# Antibody Fv mutations at an acidic site on a DUF2750 domain-containing protein

The site on this DUF2750 domain-containing protein from Eubacteriales posed a mixed chemical problem. Its tryptophan, leucine and isoleucine side chains lay among many carboxylates, which are costly to bury without hydrogen-bond partners. All structures and outcomes described here were computed, and none was verified by measurement.

Target sequence: MTSKEIQGVFAADKSKQYEYFIKKVADFEEVWSLKDDEGWATLGLEDREYFPVWPTREMAQLCAEEEWASYYPESIELEEFLTEWLSGLQEDNIRVTVMWHSGEGIDPDWERLKADIENELEKY

Starting Fv: VH: QVQLVQSGAEVKKPGASVKVSCKASGYTFKGFVMHWVRQAPGQGLEWIGKIYFRIGNTHFNQKFEDRATLTVDRSTSTVYMELSSLRSEDTAVYYCAKTDNTTMAYWGQGTTVTVSS VL: DIQMTQSPSSLSASVGDRVTITCRTSGNIDDDLAWYQQKPGKAPKLLIYNADNLADAVPSRFSGSGSGTDYTLTISSLQPEDFATYYCQHDNNFSSTFGGGTKVEIK

Predicted starting complex, target first:
């Protein structure tokens, strides 16, 4: 991906960013986040903790700034994300934020995110 | 039924480290939050920190942040608490506690750690 | 960080007495408060969650009340098995804080 492509996607409205995420993770069969040697990136908003996800390495890398400057992109296989991670995050009471950039993201509940990805996968 | 079983009592010298285990059983866990809480003799409960089972991330009481390490072995549903640079004031009973809907509903039996020269 | 001030630190009471223990917080915690009972040599036991919800198998003589920054645990008629230390606790998803405890002793 080029920097221009990334900027164009993040400039779209939230519903288009979410649709882009769903299509890309279904196509590439991987989900990206950030981690360091001690653990995965999370963020806190209003007493809630969120796990950020992106559809590509390059988009995750762009968001490795400020408190995440020493973090690096790491992928999760999509099957593992759907069968282990979403239910595990739900049991940890950690929400998911999709396409987090500049203080904003799309925050579906765990079951809705799973269903949306599974519905996209059925198109193949 | 959820059950937490901790490793046995430890006697350590000042400057050493201790590693206490806490094994959760009862069903196949995909996630949970495990807290560690200690109680020095005659004292109240003191929160050390917590670990998320799925992601392995931790939060600590600032007092322990530079000496405590929490880890998880997901294959055995076991959480470990390691406390380094032990001092006599670290003598306490150490508990693991698993949350149920954000409260510490399940507690281990406690592990006595004694630090003496 | 939310600070938790429990009072009294200890009290003496007789079987059948009504006992009231308070927990005051340094900021609004939206009823995200739990109460625990601990007997000597034992792990703490959850009594009350979300300020006023009785945990499973806890006798109905225990109740929780309060809101905002002021919370109360009440034992309506103290029984011999209720002589213990009681702790309030708050968790904000990043840290957890216990009150200093209230020791309930036989008079």

Binder residues carry the prefix H: (heavy chain) or L: (light chain), and target residues carry none. Numbering is sequential along each chain. Each trial was built on, and compared with, the best design so far, called the reference.

## 1. H:R54L/H:D100E

The H:R54L/H:D100E variant's engagement with the target was predicted to intensify. In CDR-H2, H:L54 kept the arginine's packing against W85, G88 and L89 but lost its backbone hydrogen bond to D92. In CDR-H3, H:E100 grazed E91, whereas the aspartate had made no steady contact. Hydrogen bonds shifted elsewhere, forming at W40 and T42 and breaking at T83 and E91.

Leucine plausibly suited the nonpolar patch better, although neither mutation was tested alone. Both entered the reference.

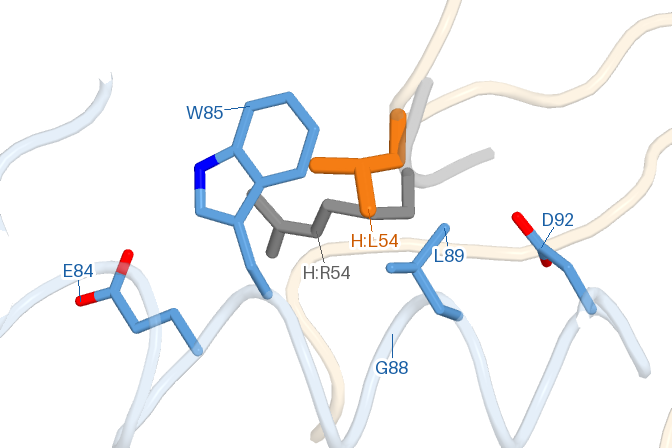
H:R54L beside W85, G88 and L89, with the old side chain gray, the new one orange and target residues blue. Throughout, dashed lines are the polar contacts of just the one model drawn; the description keeps to bonds found in a majority of the models.

## 2. H:Y52F/H:G56L

Introduced into the reference, H:Y52F/H:G56L produced a loss in predicted binding. In CDR-H2, H:F52 still lay against D92 and I94 but lost the tyrosine's hydrogen bond and packing with E49. H:L56, like the glycine, only skimmed E38 and G39. The missing hydroxyl was the likelier cause, and the pair was dropped.

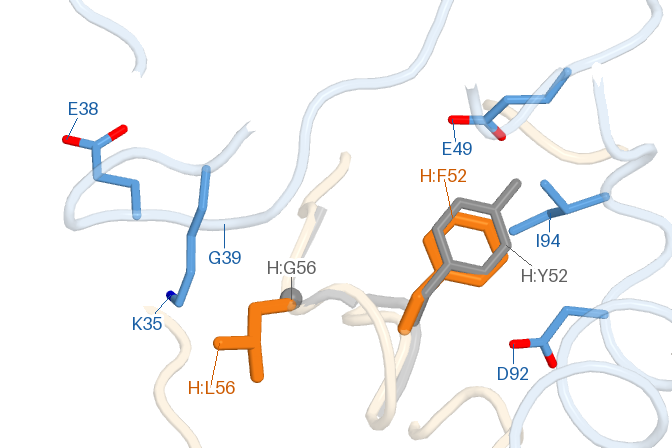
H:Y52F/H:G56L with E38, G39, E49, D92 and I94.

## 3. H:L54D/H:E100D

H:L54D/H:E100D strongly disfavored modelled binding. The Fv could not be placed reliably, so its new contacts were unknown. H:L54 had covered W85, G88 and L89, while H:E100 had only brushed E91. A carboxylate facing that nonpolar patch, near D92, was probably the greater liability. Neither mutation was kept.

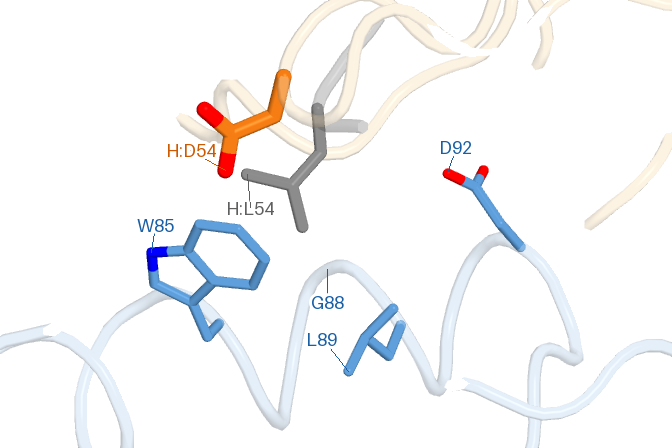
H:L54D with W85, G88, L89 and D92.

## 4. H:I55V/H:T102I

Predicted binding after H:I55V/H:T102I was greatly reduced, and no dependable arrangement of the complex emerged. In the reference, H:I55 of CDR-H2 had contacted W40 and I94 and shared a backbone hydrogen bond with W40, while H:T102 of CDR-H3 had rested against N93. Either lost packing or the replacement of a hydroxyl by nonpolar bulk could have been responsible. The reference stood.

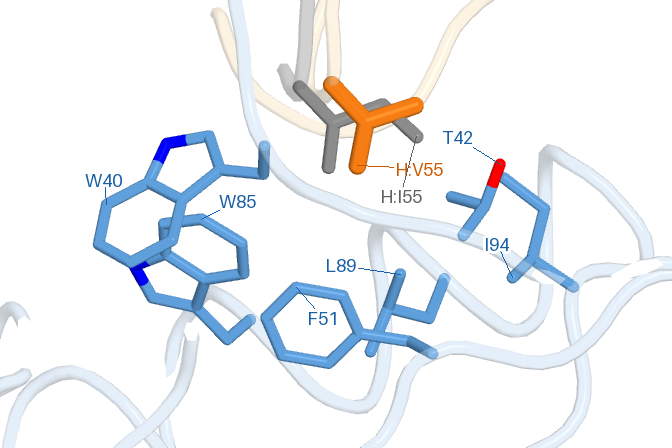
H:I55V with W40, F51, W85 and I94.

## 5. H:F29Y/H:T99E

When H:F29Y/H:T99E was applied, contact with the target was expected to weaken sharply. H:F29 in CDR-H1 had lacked a steady target partner, and H:T99 in CDR-H3 had just reached E91. The variant's binding geometry was uncertain, so repulsion between H:E99 and E91 remained only a possibility. The pair was discarded.

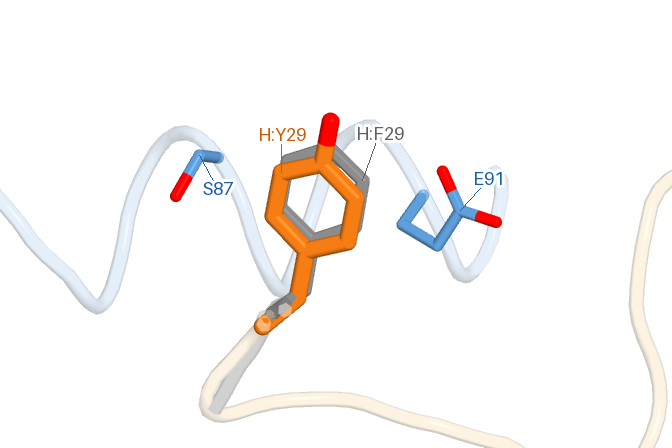
H:F29Y with S87 and E91.

## 6. H:F29S/H:T102G

The H:F29S/H:T102G variant's computed engagement with the target intensified. H:S29 made glancing contact with G88 and E91, while H:G102 exchanged the threonine's packing against N93 for a light touch on E91. L:F94 lost contact with G44. These contacts did not readily explain the gain, though smaller residues may have let the loops settle. This variant became the reference.

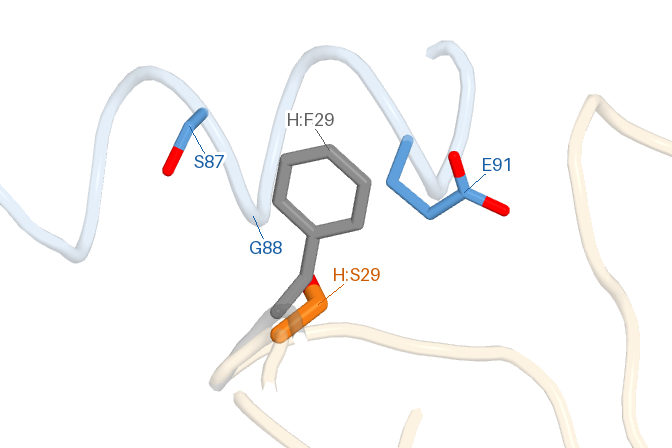
H:F29S with S87, G88 and E91.

## 7. H:V33T

Introduced alone, H:V33T produced a large gain in predicted binding. The CDR-H1 valine had merely pressed against D92, whereas threonine hydrogen-bonded to it through both side chain and backbone. L:N93 gained a bond to the D92 backbone and L:F94 regained G44, while H:F32 lost its bond to D92 and CDR-H2 shed some packing.

Threonine is close to valine in shape, so it probably supplied a partner for the carboxylate without adding bulk. The mutation was carried forward.

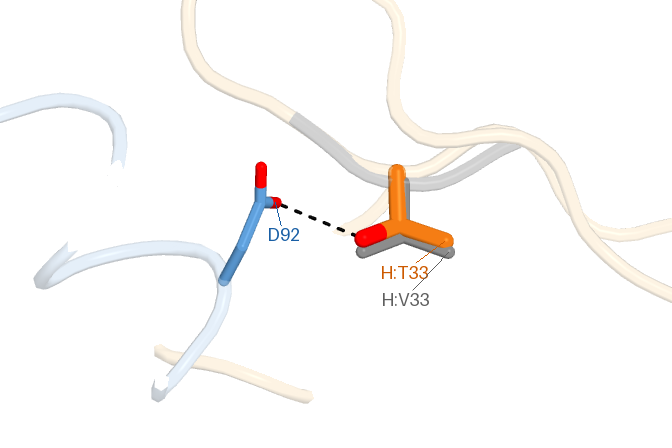
H:V33T beside D92.

## 8. H:F32H/H:E100F

H:F32H/H:E100F disfavored binding in the model. In CDR-H1, H:H32 formed a backbone hydrogen bond to D92, where phenylalanine had only grazed E91 and D92. H:F100 stayed as marginal to E91 as the glutamate had been. L:N93 lost its bond to the D92 backbone, which may have contributed to the decline. The reference was retained.

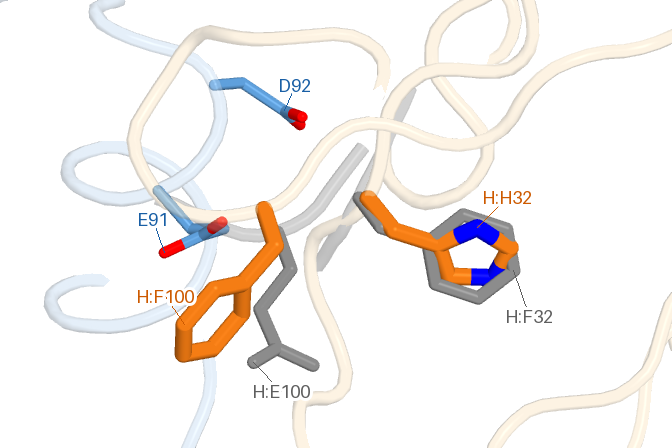
H:F32H/H:E100F with E91 and D92.

## 9. H:I55V/H:G102M

Predicted binding after H:I55V/H:G102M was essentially unchanged. H:V55 preserved the interactions with W40 and contacted F51 in place of W85. H:M102 lay against N93 but gave up the backbone bond that glycine by then made to E91. H:K30 gained a salt bridge with E84, while L:N93 traded its bonds to D92 and N93 for one to D47.

Valine's tolerance here cast suspicion on H:T102I in trial 4, although the backgrounds differed. The pair was not adopted.

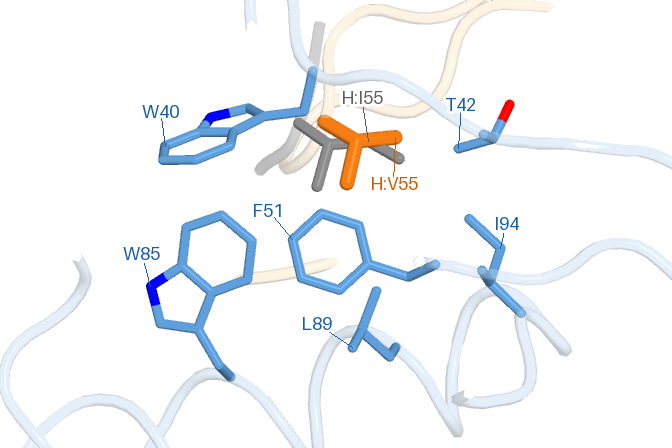
H:I55V among W40, F51, W85 and I94.

## 10. H:Y52S/H:I55W

With H:Y52S/H:I55W applied, contact with the target was expected to weaken greatly, and no trustworthy placement was found. Serine removed the aromatic side chain that had spanned E49, D92 and I94, while tryptophan may have crowded the space beside W40 and W85. Their effects could not be separated, and both were dropped.

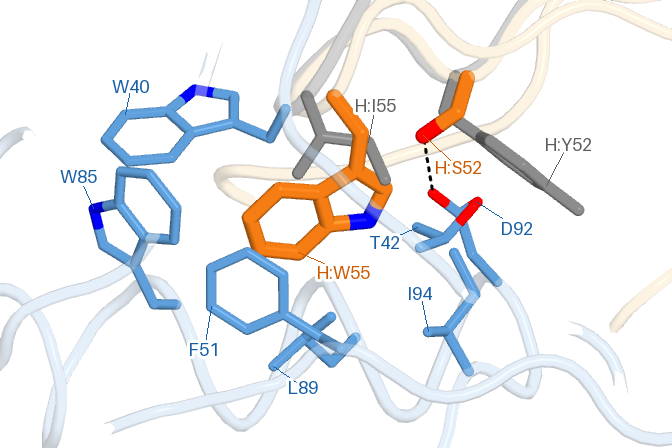
H:Y52S/H:I55W with W40, W85, D92 and I94.

## 11. H:L54M

The H:L54M variant's engagement with the target was predicted to remain steady. Leucine in this reference packed only against W85, whereas methionine also reached G88 and L89, and H:K30 formed a salt bridge with E84. The position apparently accepted either flexible nonpolar side chain, but the added contacts brought no net benefit. Leucine stayed.

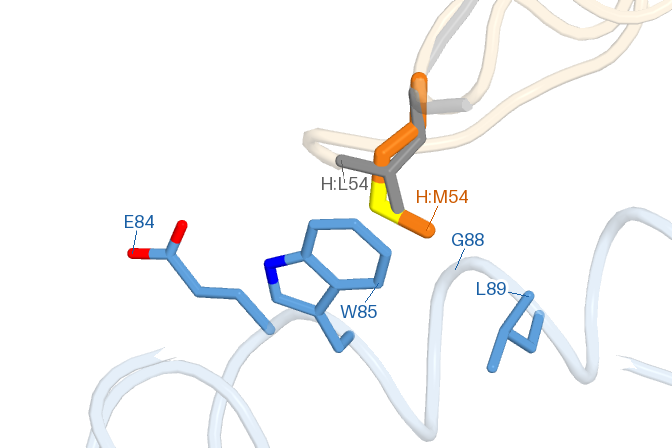
H:L54M with E84, W85, G88 and L89.

## 12. H:Y52L/H:L54F

Introduced into the reference, H:Y52L/H:L54F produced a large loss in computed binding. H:L52 retained D92 and I94 but abandoned E49, and H:F54 contacted W85 as leucine had. Hydrogen bonds from H:I55 to W40, H:N101 to E91 and L:N93 to D92 disappeared, although H:F32 regained its bond to D92. Losing E49 echoed trial 2, but the bulkier H:F54 may also have displaced the loop. Neither was kept.

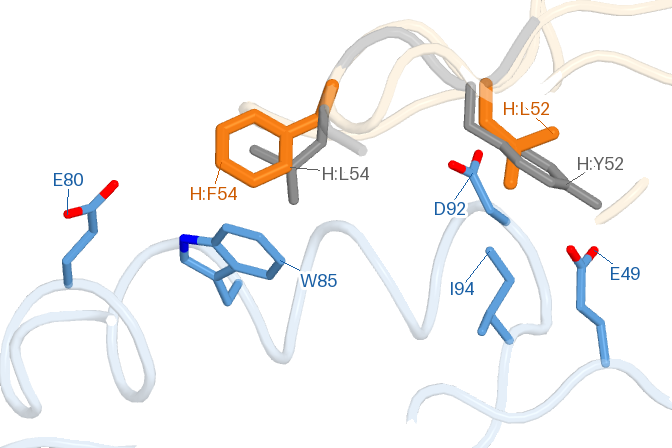
H:Y52L/H:L54F with E49, W85, D92 and I94.

## 13. H:L54V/H:E100P

H:L54V/H:E100P strongly disfavored predicted binding. H:V54 kept W85 and added G88, while H:P100 lost the glutamate's faint contact with E91. The bonds from H:N101 to E91 and L:N93 to D92 broke, and new polar contacts from CDR-H1 did not compensate. Proline may have distorted CDR-H3, though a cost from valine could not be excluded. The reference stood.

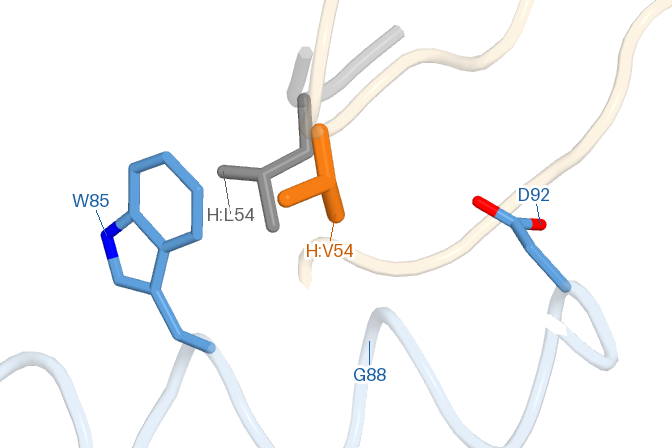
H:L54V with W85, G88 and D92.

## 14. H:G56D

Modelled binding after H:G56D was about the same. Aspartate, like glycine, only brushed E38 and G39, and H:L54 regained contact with L89. This peripheral position probably left the new charge in water, limiting repulsion from E38. The mutation was not carried forward.

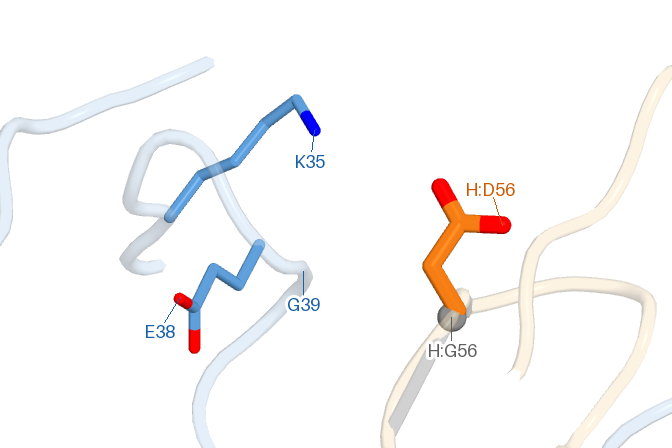
H:G56D with K35, E38 and G39.

## Final design and site preferences

The best design came from trial 7 and carried H:F29S/H:V33T/H:R54L/H:D100E/H:T102G. It was predicted to bind far better than the starting Fv, with a confidently modelled interface.

Final Fv: VH: QVQLVQSGAEVKKPGASVKVSCKASGYTSKGFTMHWVRQAPGQGLEWIGKIYFLIGNTHFNQKFEDRATLTVDRSTSTVYMELSSLRSEDTAVYYCAKTENGTMAYWGQGTTVTVSS VL: DIQMTQSPSSLSASVGDRVTITCRTSGNIDDDLAWYQQKPGKAPKLLIYNADNLADAVPSRFSGSGSGTDYTLTISSLQPEDFATYYCQHDNNFSSTFGGGTKVEIK

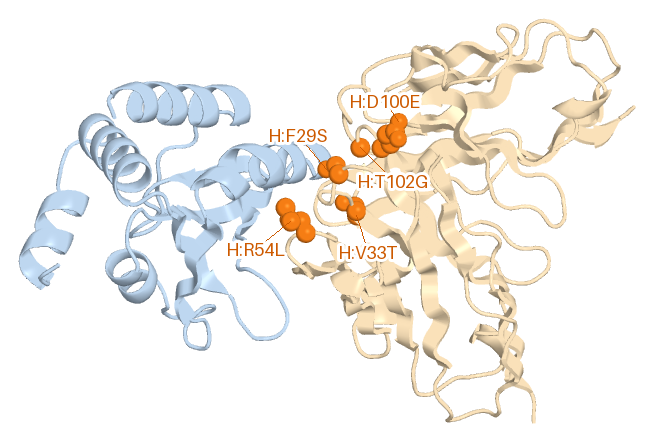
The final complex, with the target pale blue, the binder pale orange and side chains that differ from the start as orange spheres.

The predictions favored hydrogen-bond donors facing the target's carboxylates, most clearly H:T33 at D92, along with H:Y52 and H:H59 at E49. Beside W85 and W40, they favored medium-sized nonpolar side chains: leucine or methionine at H:54, and isoleucine or possibly valine at H:55. The rest of the interface relied on H:N57 bonding to W40 and T42, the backbones of H:N101 and H:G102 bonding to E91, and L:N93 and L:F94 lying around E49.

The predictions argued against replacing H:Y52. They also cautioned against acidic residues at H:54 or H:99, aromatic bulk at H:54 or H:55, proline at H:100 and isoleucine at H:102, although all of these warnings rested on paired mutations.